# Side-chain replacements in a minibinder against an Algoriphagus PIN domain protein

The target is a predicted nucleic acid-binding protein from Algoriphagus that contains a PIN domain. Its site is a mostly helical surface where hydrophobic side chains lie among polar and charged ones. All structures and outcomes here are computed predictions, untested by experiment.

Target sequence: MVKIFLDTNVILDLLGKREPFYEDAKLFLNLHSNGLARLQIAESSLGNLYYLAFNVYKLEYSEFTLSEFITVCDILSAGKEVIYKSLNSNFKDKEDALQYYTALVNRCDFLITRDKKDFKYADEIPVISPKEFFAN

Starting binder, 83 residues: NEKKEEIIESLVKLAKKAKKNGGKKDGENFKKEFKKLIKEYLKEYADDDDLKEFLEKLASNEEFLSDLMLFVFLGDDEFSFVV

The two are predicted to dock like this:
Amino acid sequence: MVKIFLDTNVILDLLGKREPFYEDAKLFLNLHSNGLARLQIAESSLGNLYYLAFNVYKLEYSEFTLSEFITVCDILSAGKEVIYKSLNSNFKDKEDALQYYTALVNRCDFLITRDKKDFKYADEIPVISPKEFFAN
Amino acid sequence: NEKKEEIIESLVKLAKKAKKNGGKKDGENFKKEFKKLIKEYLKEYADDDDLKEFLEKLASNEEFLSDLMLFVFLGDDEFSFVV
């Protein structure tokens, strides 16, 4: 089954119904419900996700919807070796590096992000936008 | 099994109704109605061990229930489920 890693901004687009990005982000829920994919999220991203969803954006019902979303996701561990690799990387944003190397060590098939330029050093798994993923 | 498919379709129909009726309402009300419907089916098929086992598995399937709840709050009006 295809393992699809979702970056924090894609998850926020989904939970906050942030247009126009929500229209493609929500389709990952369909892939899961139809048994076509497993949704992957980094455990190390949850603190940032909580802070952004609850304190910065104050998303309506976000504690509830995040709880249901986490239930259908695989929560991926990084570990010390991944953390060191992210810190030693050429990534401008080390949190993006941490997400990438977490996805890599857990053998994700895709990393989904709206901001591919932030992942320009990510060359071992496909980095693709939600829009591009669902385009034919 | 035809009866198992009918049960799943009834649960999906309940979620579609909840989405059209409010969409913004607390998913706890939908969750309560889901569990109530499962209990009604368990009473109806009390003498059918196969359906009873299926209903008990369905009631404990956290991902199936969460997929339905996410559909109610977040998803498109037009999507389907596989159990």

The binder's fourth helix lies across the site, placing Leu70 against target Leu29, Glu68, Phe69 and Val72. Its second helix reaches target Glu68, and its C-terminal tail runs past target Ser33 and Asn34. Each trial modifies the running best, initially this design.

## Trial 1: E63R, D67T, L74P and F81M

Together, these substitutions are predicted to reduce affinity sharply. Beforehand, binder Glu63 forms a salt bridge with target Arg38, Asp67 hydrogen-bonds to target His32, Leu74 touches target Leu14 and Leu29, and Phe81 meets target Ser33. The variant cannot be placed reliably. Charge repulsion from arginine and helix distortion from proline are plausible causes, though neither is isolated.

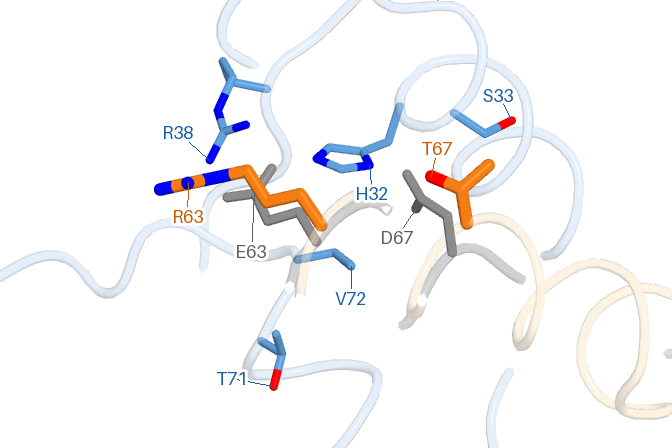
E63R and D67T overlaid on the earlier pose, with old side chains gray, new ones orange, and target His32, Ser33, Arg38, Thr71 and Val72 blue. These views use one predicted model apiece and draw its polar contacts as dashes; a bond that most other predictions lack is treated as absent in the text.

## Trial 2: M69I, F73Y, F81L and V82S

This form of the binder is predicted to grip the target more tightly and becomes the running best. In the fourth helix, Ile69 still touches target Phe64 and Glu68, and Tyr73 still rests on target Phe64 and Thr65. The tail replacements likewise preserve contacts with target Ser33 and Asn34. With the partners unchanged, the contacts do not explain the gain.

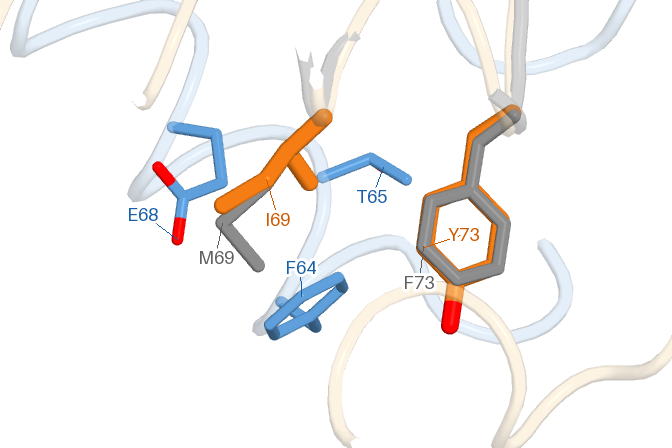
F73Y and M69I beside target Phe64, Thr65 and Glu68.

## Trial 3: K25P

In terms of predicted binding, K25P is an improvement over the running best and is carried forward. Binder Lys25, in a loop, has no lasting target contact, whereas proline nestles against target Tyr61 and Phe64. Binder Tyr73 also gains contact with Tyr61, while Lys24 loses it. Proline's nonpolar ring probably suits these aromatic neighbors and may stiffen the loop.

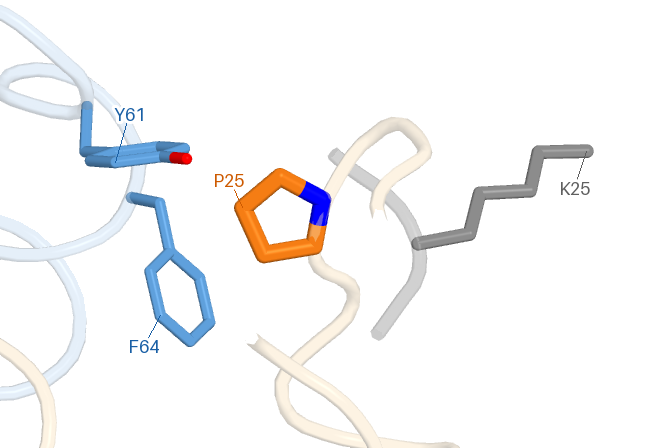
K25P with target Tyr61 and Phe64, the old binder overlaid on the new pose.

## Trial 4: G27S

Introducing G27S greatly lowers the binder's predicted affinity. Gly27, in the second helix, only grazes target Phe64 and Glu68, while serine makes fuller contact with Phe64. The contacts offer no clear reason for the loss, but even a small side chain might disturb how this helix sits. Glycine stays.

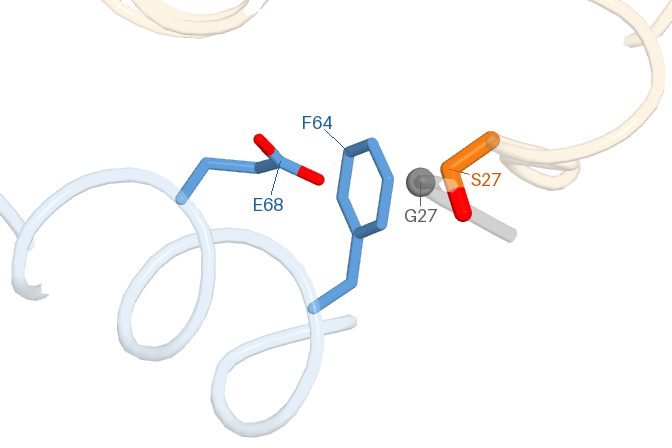
G27S near target Phe64 and Glu68.

## Trial 5: D26N and L81Y

With D26N and L81Y, the binder outperforms the running best in the predictions, and both are kept. Binder Leu81 has no stable contact at this stage, but Tyr81 makes a backbone hydrogen bond with target Asn34, and its neighbors Ser80 and Ser82 gain hydrogen bonds to target Ser33. Loop residue 26 sheds its charge while still only brushing target Phe64. A better-anchored tail may explain the gain, although either replacement could contribute.

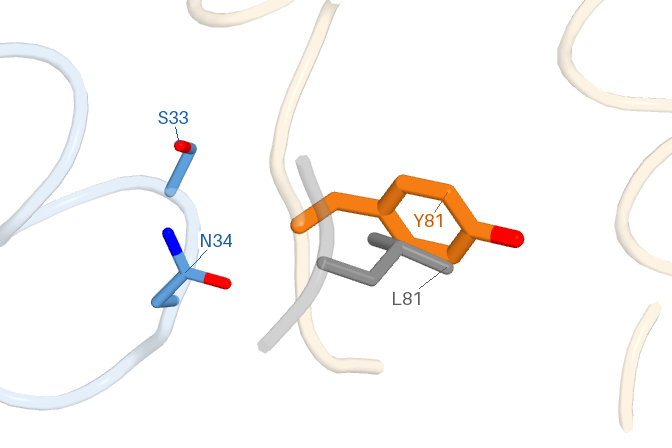
L81Y beside target Ser33 and Asn34.

## Trial 6: G27S

On the updated running best, the G27S substitution greatly reduces predicted affinity. This time serine finds no steady partner. Nearby, binder Phe30 loses target Phe64, and Lys31 loses its salt bridge to target Glu68, which suggests that the second helix seats better with glycine.

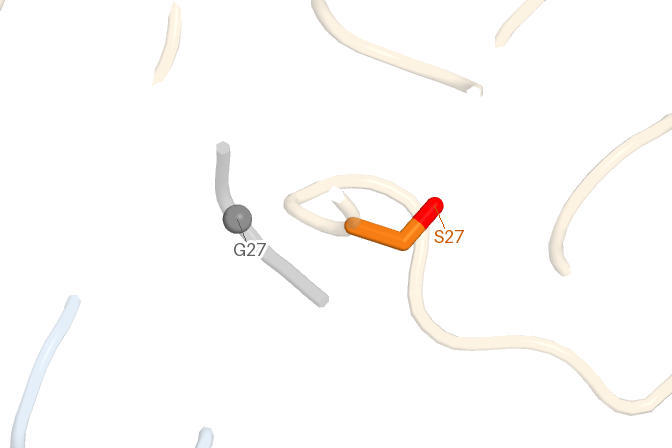
G27S, with the old binder overlaid on the new pose and no target residue near enough to draw.

## Trial 7: F30Y and D76I

The F30Y and D76I form is expected to grip the target far less tightly. In the second helix, Tyr30 keeps the contact with target Phe64 and adds a hydrogen bond to Glu68. In the loop after the fourth helix, Ile76 touches target Lys26 and Leu29, removing a like-charge pairing with Glu23 but also a salt bridge to Lys26. Binder Tyr73 loses its backbone hydrogen bond to target Lys17. The losses may outweigh the new contacts.

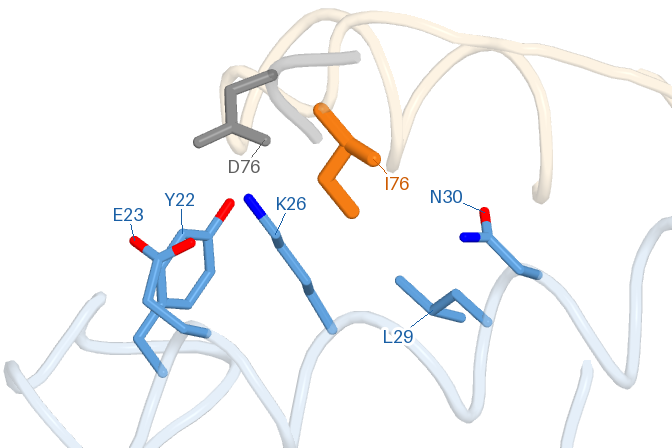
D76I among target Tyr22, Glu23, Lys26, Leu29 and Asn30.

## Trial 8: V12L and V83P

For modelled binding, this pair is a large step backward. Neither binder position, 12 in the first helix or 83 at the tail's tip, steadily touches the target before or after. Yet binder Tyr73, Asp76 and Phe79 lose packing against target Thr65, Lys26 and Ser33, respectively, so the effect appears indirect.

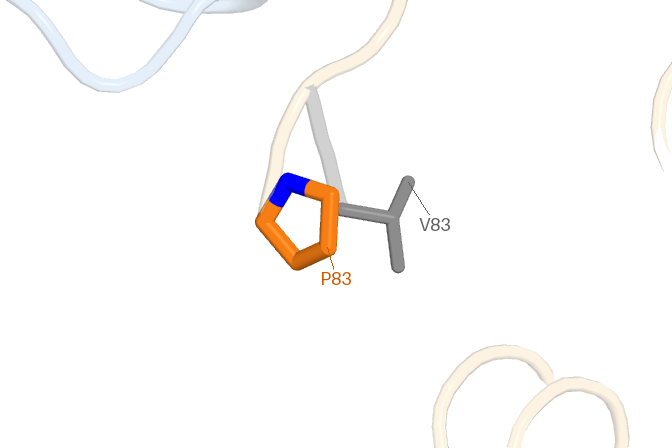
V83P, with no target residue close enough to show.

## Trial 9: I69P, L70Y, Y81M and S82K

Introducing these replacements lowers computed affinity steeply, leaving no dependable bound structure. In the running best, Ile69 and Leu70 pack around target Phe64, Leu29 and Phe69, while Tyr81 and Ser82 help secure the tail. Proline may disrupt the fourth helix, and tyrosine may be too bulky for leucine's place, but their effects cannot be separated from the tail changes.

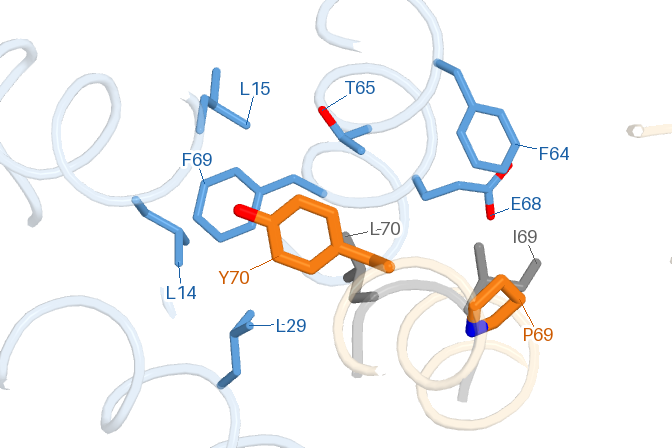
L70Y and I69P overlaid on the earlier pose, near target residues including Leu29, Phe64, Glu68 and Phe69.

## Trial 10: V83P

With V83P alone, the binder is predicted to underperform the running best by a wide margin, so this replacement is costly even without V12L. Residue 83 remains without a steady partner, but binder Tyr81 loses its backbone hydrogen bond to target Asn34. Proline restricts the preceding backbone and may keep the tail from lining up with the target.

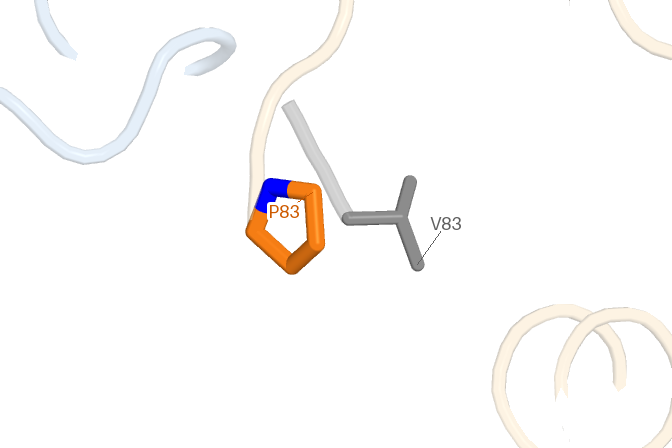
V83P, with no target residue within drawing range.

## Trial 11: F79V

The F79V substitution strongly reduces predicted affinity. In the binder's tail, Phe79 leans on target Ser33, a contact the shorter valine does not keep. Backbone hydrogen bonds from binder Ser80 and Tyr81 to target Ser33 and Asn34 also disappear. The large ring probably helps position its neighbors.

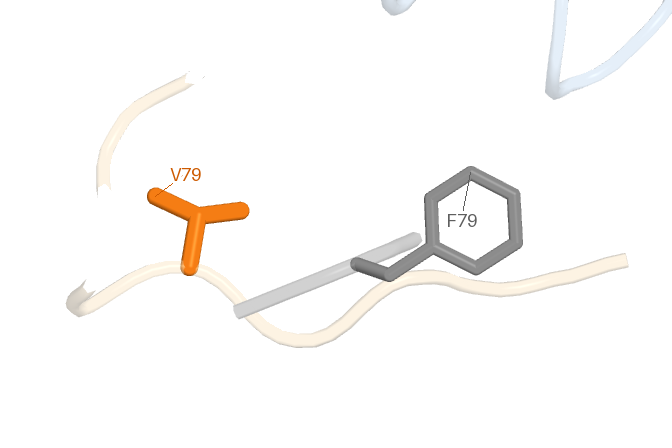
F79V, with the old binder overlaid on the new pose and no target residue close enough to draw.

## Trial 12: G27R, E63D, L74Y and F79Y

This form is predicted to hold the target much less tightly, and its placement is uncertain. Arginine adds bulk where even serine fares poorly, aspartate shortens the reach toward target Arg38, and tyrosine may crowd binder Leu74's spot against target Leu14 and Leu15. F79Y adds a hydroxyl to the ring beside target Ser33. Any of these could contribute.

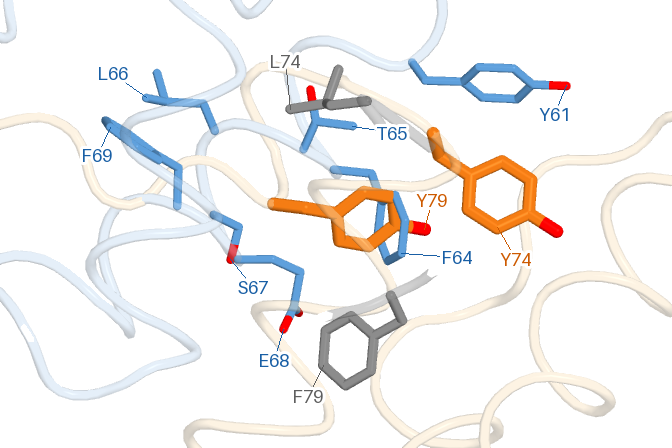
L74Y and F79Y overlaid on the earlier pose, with target Tyr61 and Phe64 through Phe69.

## Trial 13: D67S and D76I

In predicted binding, this pair is a step backward from the running best. In the fourth helix, Asp67 hydrogen-bonds to target His32, which serine merely skims. Ile76 again trades the salt bridge with target Lys26 for contact with Leu29. Both variants carrying D76I fall behind, suggesting that the bridge matters, though neither tests it alone.

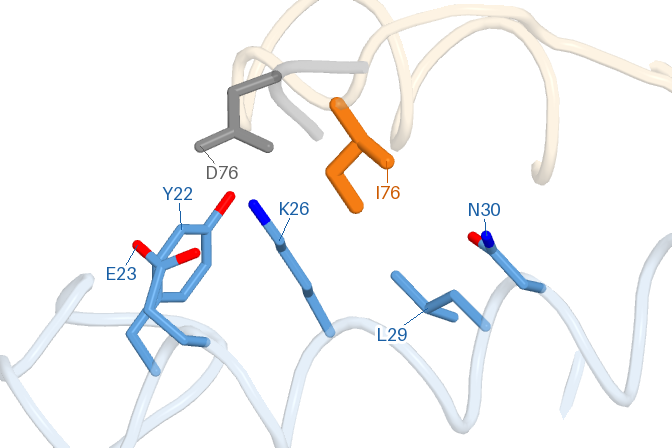
D76I beside target Tyr22, Glu23, Lys26, Leu29 and Asn30.

## Trial 14: G27N, F30P, L74K and F79L

Introducing this set greatly lowers expected affinity, and no trustworthy arrangement emerges. Proline removes the binder's Phe30 ring from target Phe64 and may kink the second helix, while lysine brings charge to a position facing target leucines. Giving up binder Gly27 and Phe79 may add to the cost.

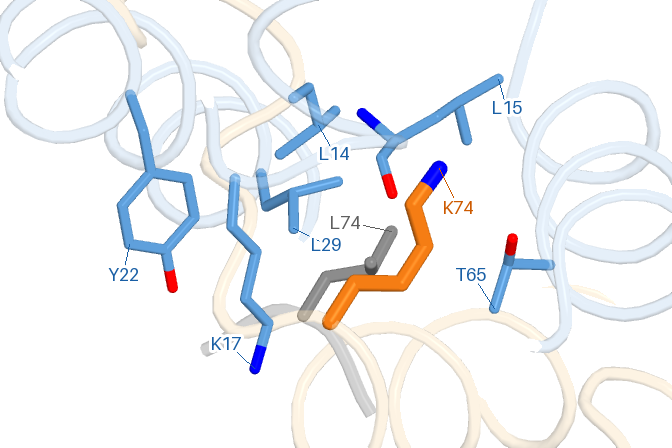
L74K overlaid on the earlier pose, with target Leu14, Leu15, Lys17, Tyr22, Leu29 and Thr65.

## Trial 15: G27S and Y73L

With G27S and Y73L, the binder is predicted to fall far short of the running best. Leu73 retains tyrosine's contacts with target Lys17, Phe64 and Thr65 but loses Tyr61. Binder Ser27 touches target Phe64, while Phe30 no longer does. Since G27S alone produces a large drop, the effect of Y73L is unresolved.

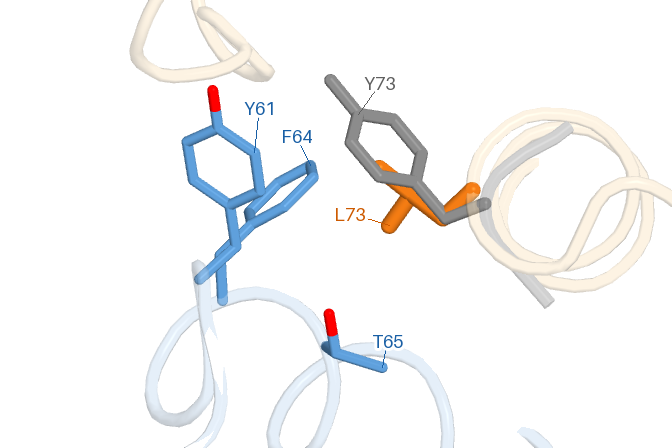
Y73L near target Tyr61, Phe64 and Thr65.

## Trial 16: L70M, Y73K, L74M and Y81T

These substitutions severely reduce modelled affinity, and the new contacts cannot be assigned. Flexible methionines replace two leucines that meet the target's hydrophobic surface, lysine replaces the ring against target Tyr61 and Phe64, and threonine alters the tail beside target Asn34. Poorer packing of the fourth helix is one possible explanation.

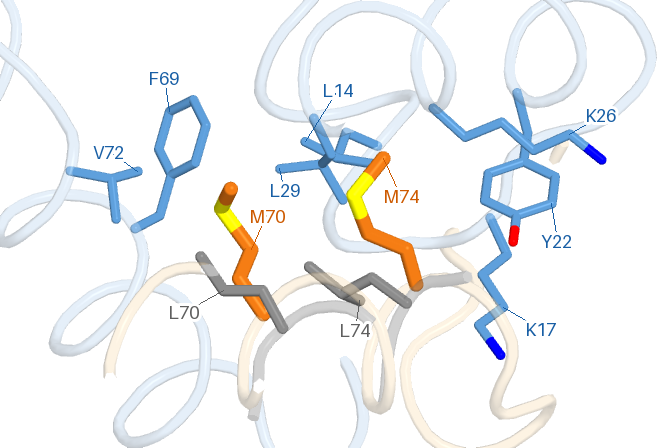
L74M and L70M overlaid on the earlier pose, near target residues including Leu14, Tyr22, Leu29, Phe69 and Val72.

## Trial 17: I69M and L70V

The I69M and L70V form is predicted to grip far less tightly, with no well-defined bound position. Methionine restores the starting residue beside target Phe64 and Glu68. Valine is shorter than leucine and less suited to helices, so it may fail to fill the space by target Leu29, Phe69 and Val72. That makes L70V the likelier cause, though it is not isolated.

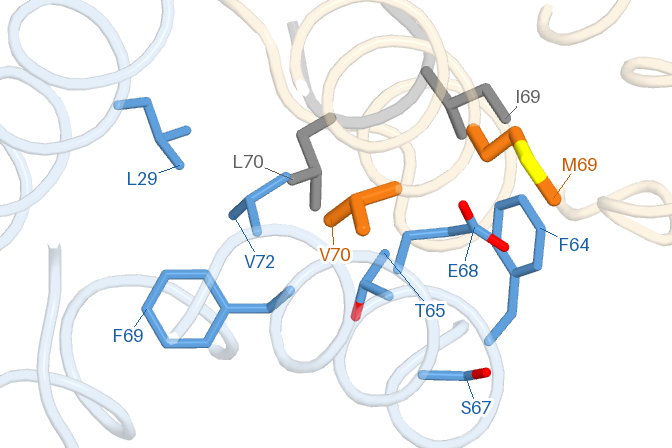
L70V and I69M overlaid on the earlier pose, near target residues including Leu29, Phe64, Glu68, Phe69 and Val72.

## The resulting design

The overall best comes from trial 5 and carries K25P, D26N, M69I, F73Y, F81Y (by way of leucine) and V82S. It is predicted to bind far better than the starting design, through a confidently modelled interface.

Final sequence: NEKKEEIIESLVKLAKKAKKNGGKPNGENFKKEFKKLIKEYLKEYADDDDLKEFLEKLASNEEFLSDLILFVYLGDDEFSYSV

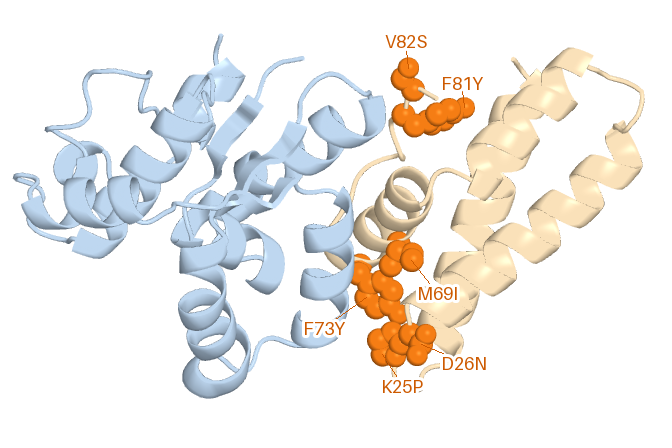
The final complex, with the target pale blue, the binder pale orange and side chains that differ from the start as orange spheres.

## What this target wants from a binder

The predictions favor a largely hydrophobic face on the binder's fourth helix. Leu70 sits by target Leu29, Phe69 and Val72, and Leu74 by target Leu14 and Leu15. Binder Ile69, Tyr73, Pro25 and Phe30 surround target Phe64, with Pro25 the only replacement whose benefit is isolated.

Around this core, the favored design keeps complementary polar groups: binder Lys31, Glu63, Asp67 and Asp76 pair with target Glu68, Arg38, His32 and Lys26, respectively. Its tail hydrogen-bonds to target Ser33 and Asn34 through Ser80, Tyr81 and Ser82, apparently supported by the ring of Phe79.

The clearest things to avoid are serine at binder position 27, valine at 79 and proline at 83, each predicted to be costly by itself. Combined replacements argue more tentatively against prolines within the interface helices, charges on the hydrophobic face, reshaping Leu70 or Leu74, and trading polar pairs for extra packing.